Substitutions in a minibinder against NADH-quinone oxidoreductase subunit E

A phenylalanine on a target helix, surrounded by leucine, serine and aromatic side chains from the binder, was the most distinctive residue of this site. The target was NADH-quinone oxidoreductase subunit E from Pseudomonadota, and the binder was a 67-residue minibinder. All structures and changes in binding described here were computed, and none was measured.

Target sequence: MSAADQSLLTEESRIELDSWIAKYPPEHKVSAVMAGLRIAQEQNGGWLSNELIEAVADYLEMPNIAAYEVATFYSMYEREAVGRHKLCLCTNISCMLRGSDELVNHLQQRLGIKLGETTADGRITLKEVECLGACVNAPVAQLGRDYYENLTPDALDRILDQLDESVLKEPS

Starting binder: DHYLLYEIEKKKKEFFSLGPSPNLQKIFESMYYFVMLAFKEGDYELFRELAKMLIEFLESFISYKNQ

Computed backbone of the complex, before any changes:
């Protein structure tokens, strides 16, 4: 069934994925599945289609169902289109002890949405993630590829206030 | 680096206690083997990269199953 279309992975994505695959022997490409799904998601505007999950699975020579199982439980993977800006907050217990719950509450009140929801104008999707790999600098948030550390509610407000002012002109 | 090993062993026990599918067990075993190999060979930069990925895999599953 899934002679899946590996051309769905851009050349840039394949190069990056190859670098992860090269960290493992050829018969263990499956070890790169987390990196592969992340790369595909980033390629596709922050979300994973079924076709992309299958393209990653084929590239790694693993069963489609195994890739779907990983995508199902990994909270960073989006299965549907998201808003223009995806703001992810770490809610790991270490991050919660450093005030991430307060930031989540602040954002929900300011944006009028709950975690997992997108603002009515399609501007911001608010996500909860369990680990961003930087819990020692909590509170931590990710916006696109940018990480923000040691956050306060005021710092988040400034980031949100500036999003649309600079989005058309900011190099990324 | 010993912190990452401690976290891996702790989460490994919890991961298996939650009954992962054979597919997920195979993925874990492959990742785990090369994390440990990198550590044993002294390639600590590679070890840290692979270990963080493995911990992310484990914690994501554990969090999902505890929902």
């Amino acid at each position: 069934m899934s002679a899946a279309d590996q051309s769905l992975l851009t050349e840039e994505s394949r190069i990056e994925l190859d670098s992860w695959i090269a960290k493992y022997p050829p018969e263990h490409k499956v070890s790169a599945v987390m990196a592969g799904l992340r790369i595909a998601q980033e390629q596709n505007g922050g979300w994973l289609s079924n076709e992309l999950i299958e393209a990653v699975a084929d590239y790694l020579e693993m069963p489609n169902i195994a890739a779907y199982e990983v995508a199902t439980f990994y909270s960073m993977y989006e299965r549907e289109a998201v808003g223009r800006h995806k703001l992810c907050l770490c809610t790991n217990i270490s991050c919660m002890l450093r005030g991430s719950d307060e930031l989540v509450n602040h954002l929900q009140q300011r944006l009028g949405i709950k975690l997992g929801e997108t603002t009515a104008d399609g501007r911001i999707t608010l996500k909860e993630v369990e680990c961003l790999g930087a819990c020692v600098n909590a509170p931590v948030a990710q916006l696109g590829r940018d990480y923000y550390e040691n956050l306060t509610p005021d710092a988040l407000d400034r980031i949100l206030d500036q999003l649309d002012e600079s989005v058309l002109k900011e190099p990324s | 680096d010993h912190y990452l090993l401690y976290e891996i062993e702790k989460k490994k026990k919890e991961f298996f206690s939650l009954g992962p599918s054979p597919n997920l067990q195979k993925i874990f075993e492959s990742m785990y083997y090369f994390v440990m190999l990198a550590f044993k060979e002294g390639d600590y930069e590679l070890f840290r990269e692979l270990a963080k990925m493995l911990i992310e895999f484990l914690e994501s599953f554990i969090s999902y199953k505890n929902q």

That phenylalanine, Phe73, lay near Glu69 and Tyr74 at one end of the target's site, with Met34 toward the middle and Trp20, Lys23, Tyr24 and His28 toward the other end. The binder covered this surface with helices 2 and 3. Each trial made one substitution in the reference, meaning the best design so far, which was initially the starting binder.

Trial 1 was F34W in binder helix 2, where Phe34 rested against the target's Tyr24, Pro25 and His28. The variant was predicted to bind about as well as the reference and was not kept. Tryptophan traded His28 for packing on target Lys23 and a hydrogen bond to its backbone, while binder Asn23 gained a hydrogen bond to target Glu69. The gains and losses may have cancelled.

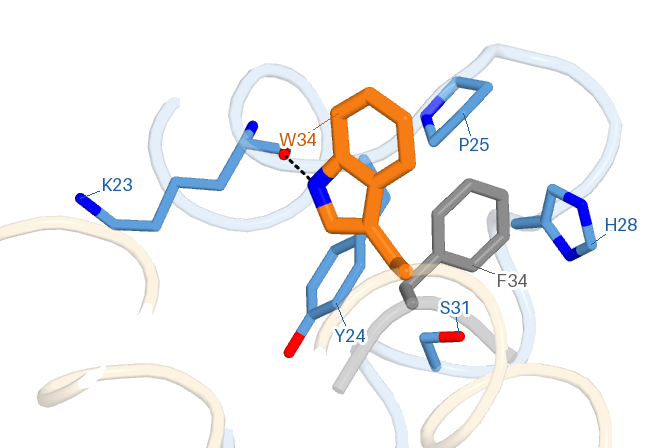
F34W, with the old side chain in gray, the new one in orange, and target Lys23, Tyr24, Pro25 and His28 in blue. In every panel, a dashed line is a polar contact in that particular model; only those that persist from model to model count as bonds in the text.

Trial 2, S60V, replaced a helix 3 serine that touched target Phe73 and Tyr74. It underperformed in silico, and the complex could not be modelled reliably. Valine branches close to the backbone and may have been too wide for the space beside those rings.

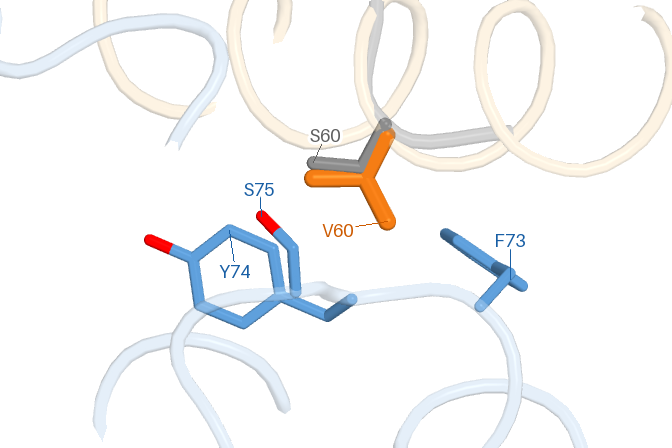
S60V laid onto the reference pose, with target Phe73, Tyr74 and Ser75.

In trial 3, M53L changed the helix 3 methionine lying against target Trp20, Met34 and Ala35. Predicted binding was essentially unchanged, so methionine stayed. Leucine reached Trp20 and Met34 but not Ala35, which suggested that the alanine contact was dispensable.

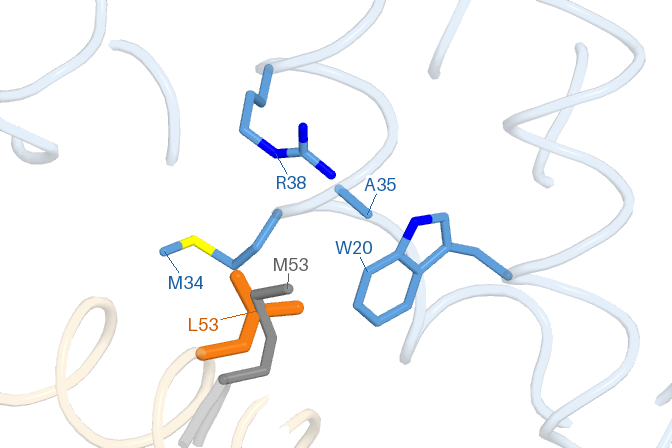
M53L beside target Trp20, Met34, Ala35 and Arg38.

Trial 4, F34Y, added a hydroxyl to the binder ring facing target Tyr24, Pro25 and His28. It came out level with the reference in silico and was set aside. Tyrosine kept the same partners, and its hydroxyl apparently added nothing useful.

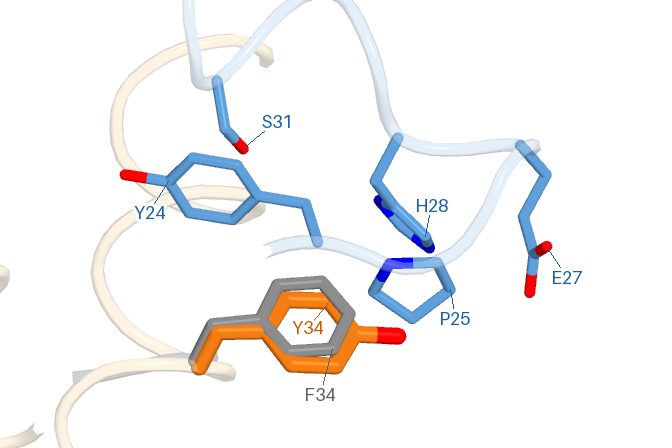
F34Y with target Tyr24, Pro25, Glu27 and His28.

Trial 5 was F61L, at a helix 3 phenylalanine that met target Phe73. This variant was predicted to bind worse. Leucine still touched Phe73, but an aliphatic side chain probably fitted that ring less well than another ring did.

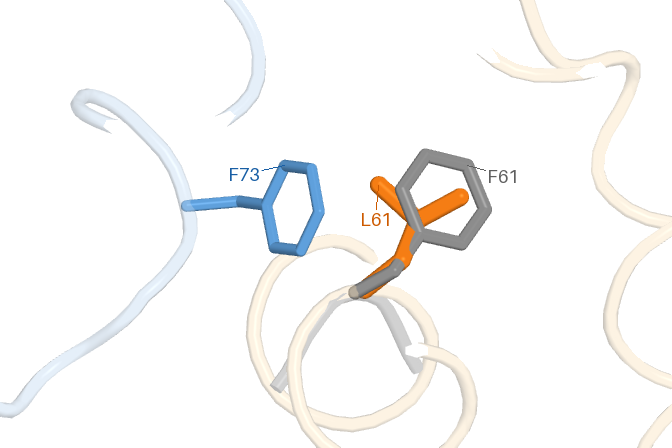
F61L next to target Phe73.

A turn further along the helix, trial 6 made Y64T, replacing a tyrosine that lay on target Thr72 and Phe73. It underperformed the reference by a wide margin in silico, and no dependable pose emerged. Threonine was probably too short to cover the same surface, and it is also a relatively poor helix former.

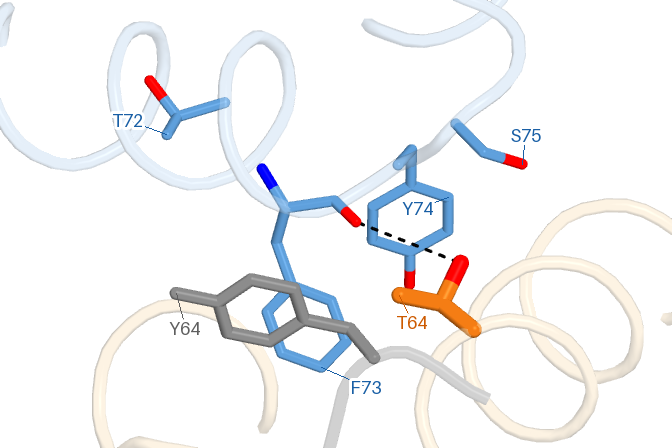
Y64T with target Thr72, Phe73, Tyr74 and Ser75.

Trial 7, S60A, removed the hydroxyl from the binder serine beside target Phe73 and Tyr74. Computed binding hardly moved, and serine was retained. Alanine touched both rings, so small size seemed to matter more here than the hydroxyl, consistent with the valine result.

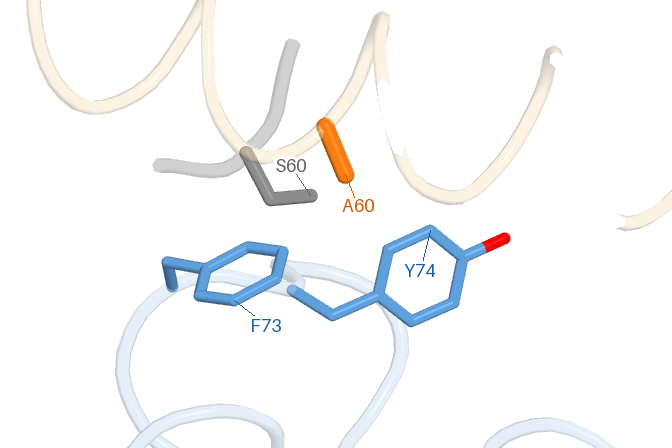
S60A beside target Phe73 and Tyr74.

In trial 8, L24R put arginine in place of the helix 2 leucine nestled against target Glu69 and Phe73. The variant was predicted to bind far worse, and its placement was uncertain. Although arginine can pair with glutamate, the likely cost of burying a charge and disturbing nonpolar packing seemed to dominate.

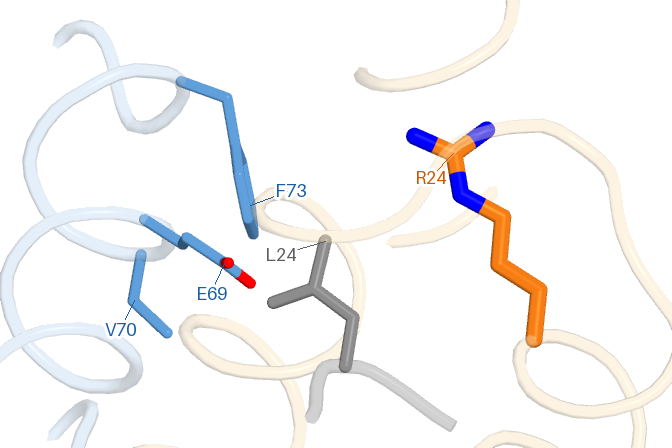
L24R overlaid on the reference pose, with target Glu69, Val70 and Phe73.

Trial 9, F61Y, returned to the binder ring at position 61 that contacted target Phe73. It performed on a par with the reference in silico and was not adopted. Tyrosine preserved the contact, as leucine had, so the difference between those two pointed to a preference for an aromatic side chain.

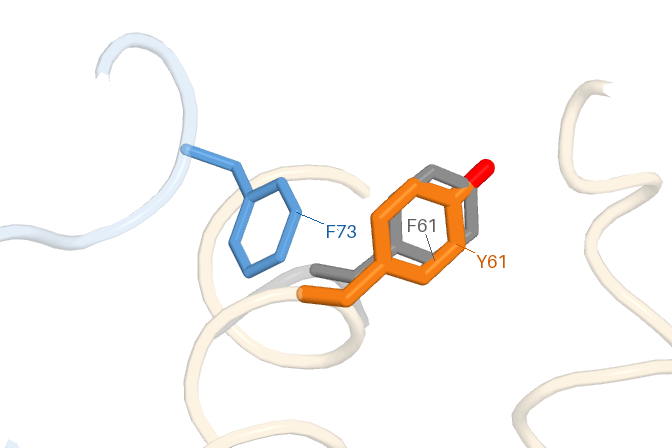
F61Y next to target Phe73.

Trial 10 was L24A, shortening the binder leucine on target Glu69 and Phe73. Binding was predicted to be worse, with no trustworthy model of the complex. Since alanine brought no charge, the leucine's nonpolar bulk probably mattered in itself, and arginine may have added a further penalty.

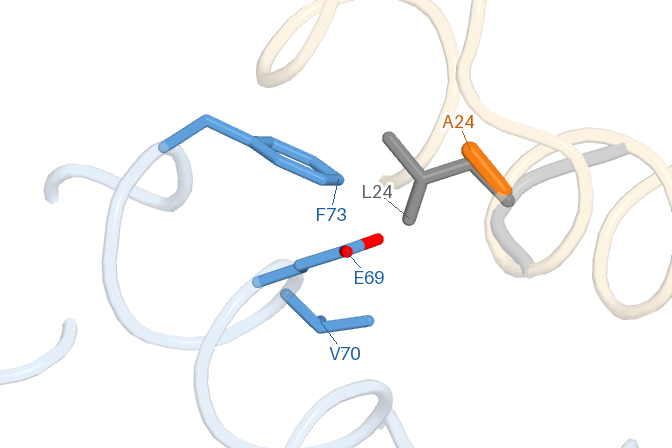
L24A laid onto the reference pose, with target Glu69, Val70 and Phe73.

Trial 11, S63K, altered a helix 3 serine that had no consistent contact with the target. The prediction was about the same, and the reference stood. Lysine found no lasting partner either, which likely explained the indifference.

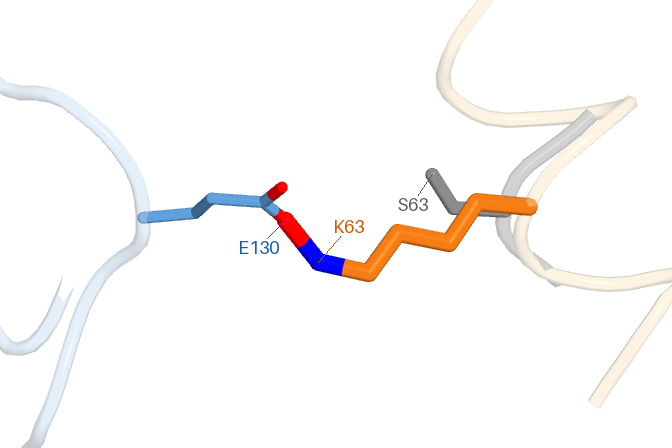
S63K shown with target Glu130.

In trial 12, S21N replaced the serine in the loop before helix 2, which hydrogen-bonded to target Glu69. The variant underperformed in silico and could not be positioned with confidence. Asparagine can also donate hydrogen bonds, but its longer reach and different geometry may not have suited this one.

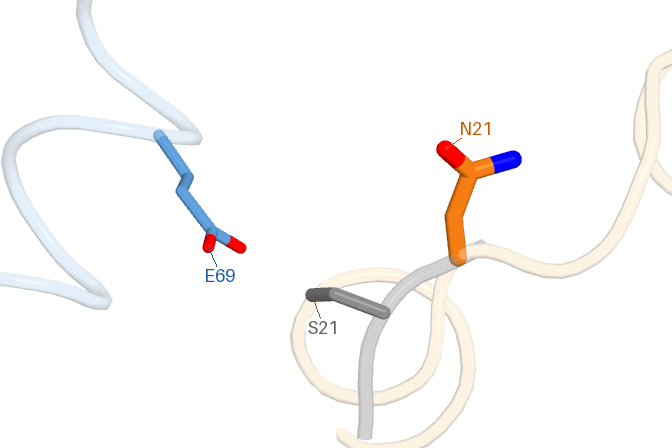
S21N beside target Glu69.

Trial 13 was F57K, at the helix 3 phenylalanine that spanned target Met34 and Phe73. It was predicted to bind much worse, and its bound arrangement remained unresolved. Lysine presumably removed a broad hydrophobic contact while bringing a charge into nonpolar surroundings.

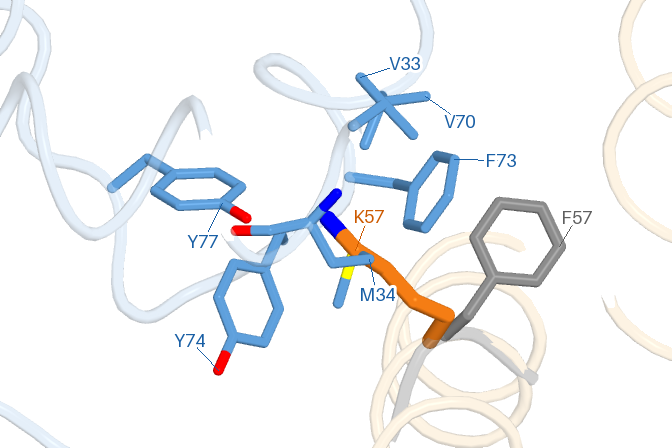
F57K overlaid on the reference pose, among target Val33, Met34, Val70, Phe73 and Tyr74.

Trial 14, M53P, put proline into helix 3 where methionine touched target Trp20, Met34 and Ala35. It strongly outperformed the starting binder in silico and became the reference. Proline touched only Trp20, while binder Asn23 gained a hydrogen bond to target Glu69. These contacts did not readily explain the gain, as the same bond had appeared with F34W to no net benefit. Proline lacks a backbone NH and often bends a helix, so it may have changed how helix 3 sat on the target in a way that leucine could not.

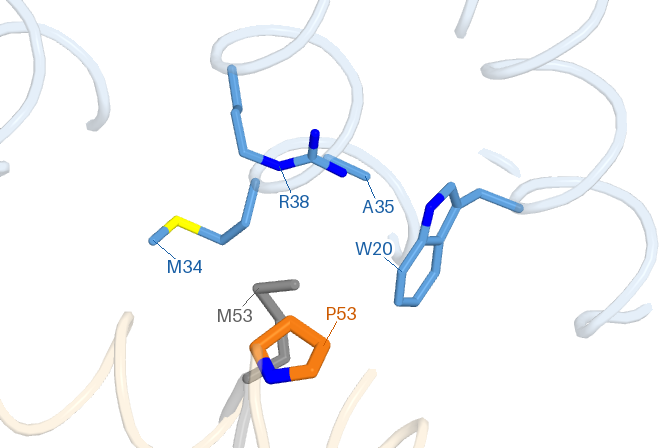
M53P with target Trp20, Met34, Ala35 and Arg38.

With Pro53 carried forward, trial 15 made L50I at a helix 3 leucine resting on target Lys23 and Tyr24. Predicted binding was comparable, so leucine remained. Isoleucine held both contacts, although binder Ile27 lost touch with target Val30. A nonpolar side chain of the same size seemed sufficient.

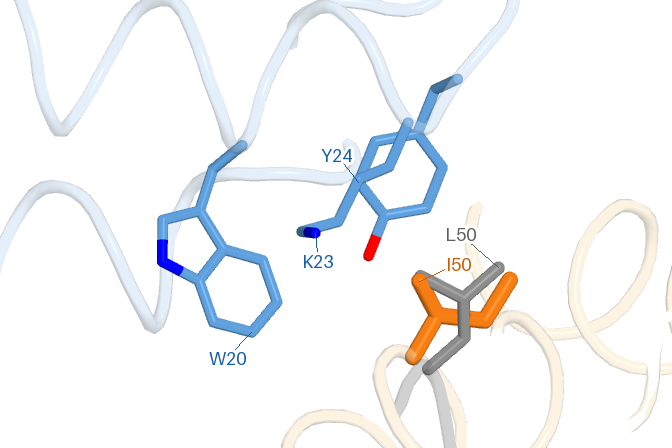
L50I beside target Trp20, Lys23 and Tyr24.

Trial 16, L50W, placed a much larger side chain where that leucine met target Lys23 and Tyr24. This design underperformed severely in silico and gave no reliable pose. The indole probably needed more room than the interface offered.

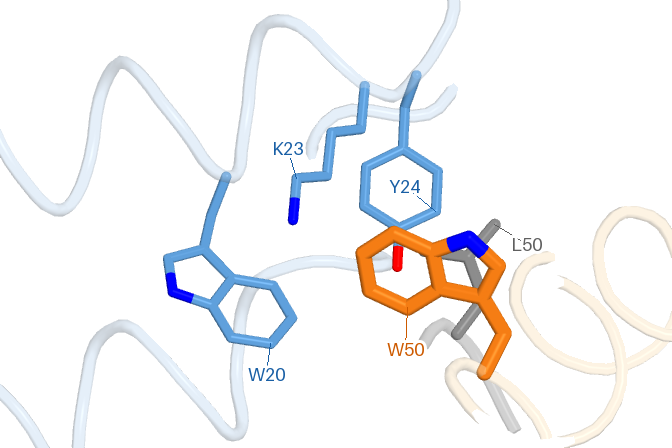
L50W beside target Trp20, Lys23 and Tyr24.

Trial 17 was L46F, at a helix 3 leucine without a steady partner on the target. It roughly matched the reference in silico and was not carried forward. Phenylalanine reached target Lys23, but binder Glu49 and Leu50 already engaged that lysine, and covering more of it apparently added little.

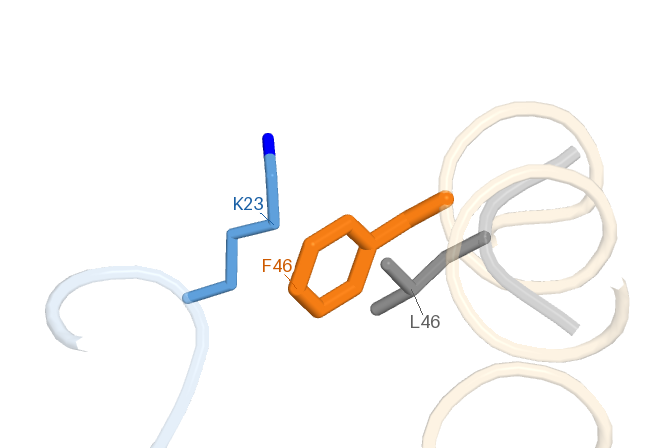
L46F next to target Lys23.

In trial 18, S60N enlarged the binder serine that, in the current reference, touched target Phe73. The variant was predicted to bind worse. Asparagine contacted target Tyr74 as well as Phe73, but perhaps by crowding them, in keeping with alanine being tolerated and valine disfavored.

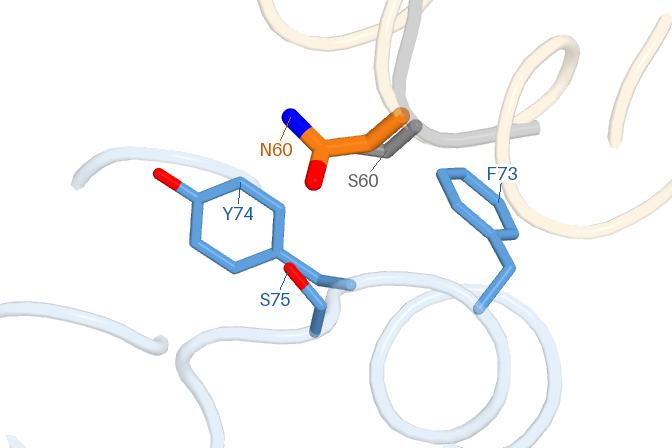
S60N with target Phe73, Tyr74 and Ser75.

Trial 19, F34S, removed the helix 2 ring that lay on target Tyr24, Pro25 and His28. It was predicted to bind better and became the reference. Serine kept only the Tyr24 contact, but binder Ser30 and Tyr33 now packed against target His28, and binder Met31 gained a backbone hydrogen bond with target Ser31. Binder Ile27 lost its contact with target Val30. A small residue may have let its neighbors settle against the target, which tryptophan and tyrosine would not have allowed, although those were tested only without Pro53.

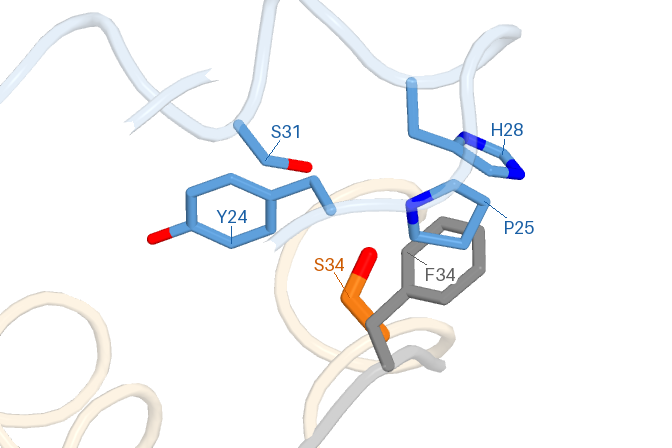
F34S with target Tyr24, Pro25, His28 and Ser31.

The best design overall carried M53P and F34S. It was predicted to bind far better than the starting binder, and its interface was modelled with confidence.

Final binder: DHYLLYEIEKKKKEFFSLGPSPNLQKIFESMYYSVMLAFKEGDYELFRELAKPLIEFLESFISYKNQ

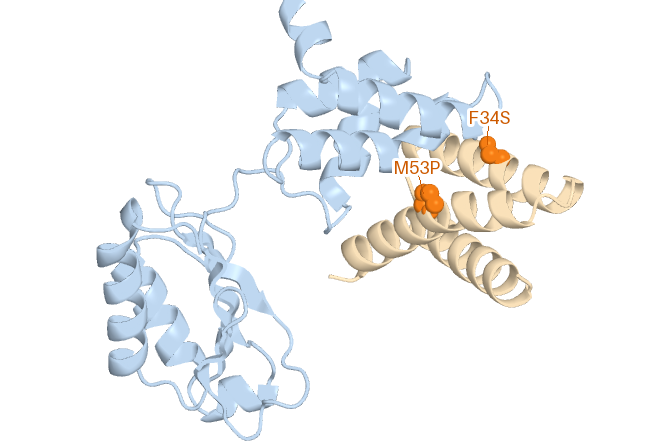
The final complex, with the target in pale blue, the binder in pale orange, and the side chains from F34S and M53P as orange spheres.

Taken together, the predictions favored hydrophobic cover around target Phe73: leucine at binder position 24, phenylalanine at 57, an aromatic ring at 61 and tyrosine at 64, with a small serine or alanine at 60. They also favored binder Ser21 as a hydrogen bond partner for target Glu69. Toward target Trp20, Tyr24 and His28, they preferred leucine or isoleucine at binder position 50, proline at 53 and, alongside that proline, serine at 34. The salt bridge from binder Glu49 to target Lys23 and the hydrogen bond from binder Glu56 to target Tyr74 appeared in both the starting and final models, but their importance went untested.

The changes to avoid, by these predictions, were a positive charge at binder position 24 or 57, a much shorter side chain at 24 or 64, loss of the ring at 61, asparagine at 21, and extra bulk at 50 or 60. Added contact was a poor guide on its own, since both favored substitutions left the changed residue touching less of the target.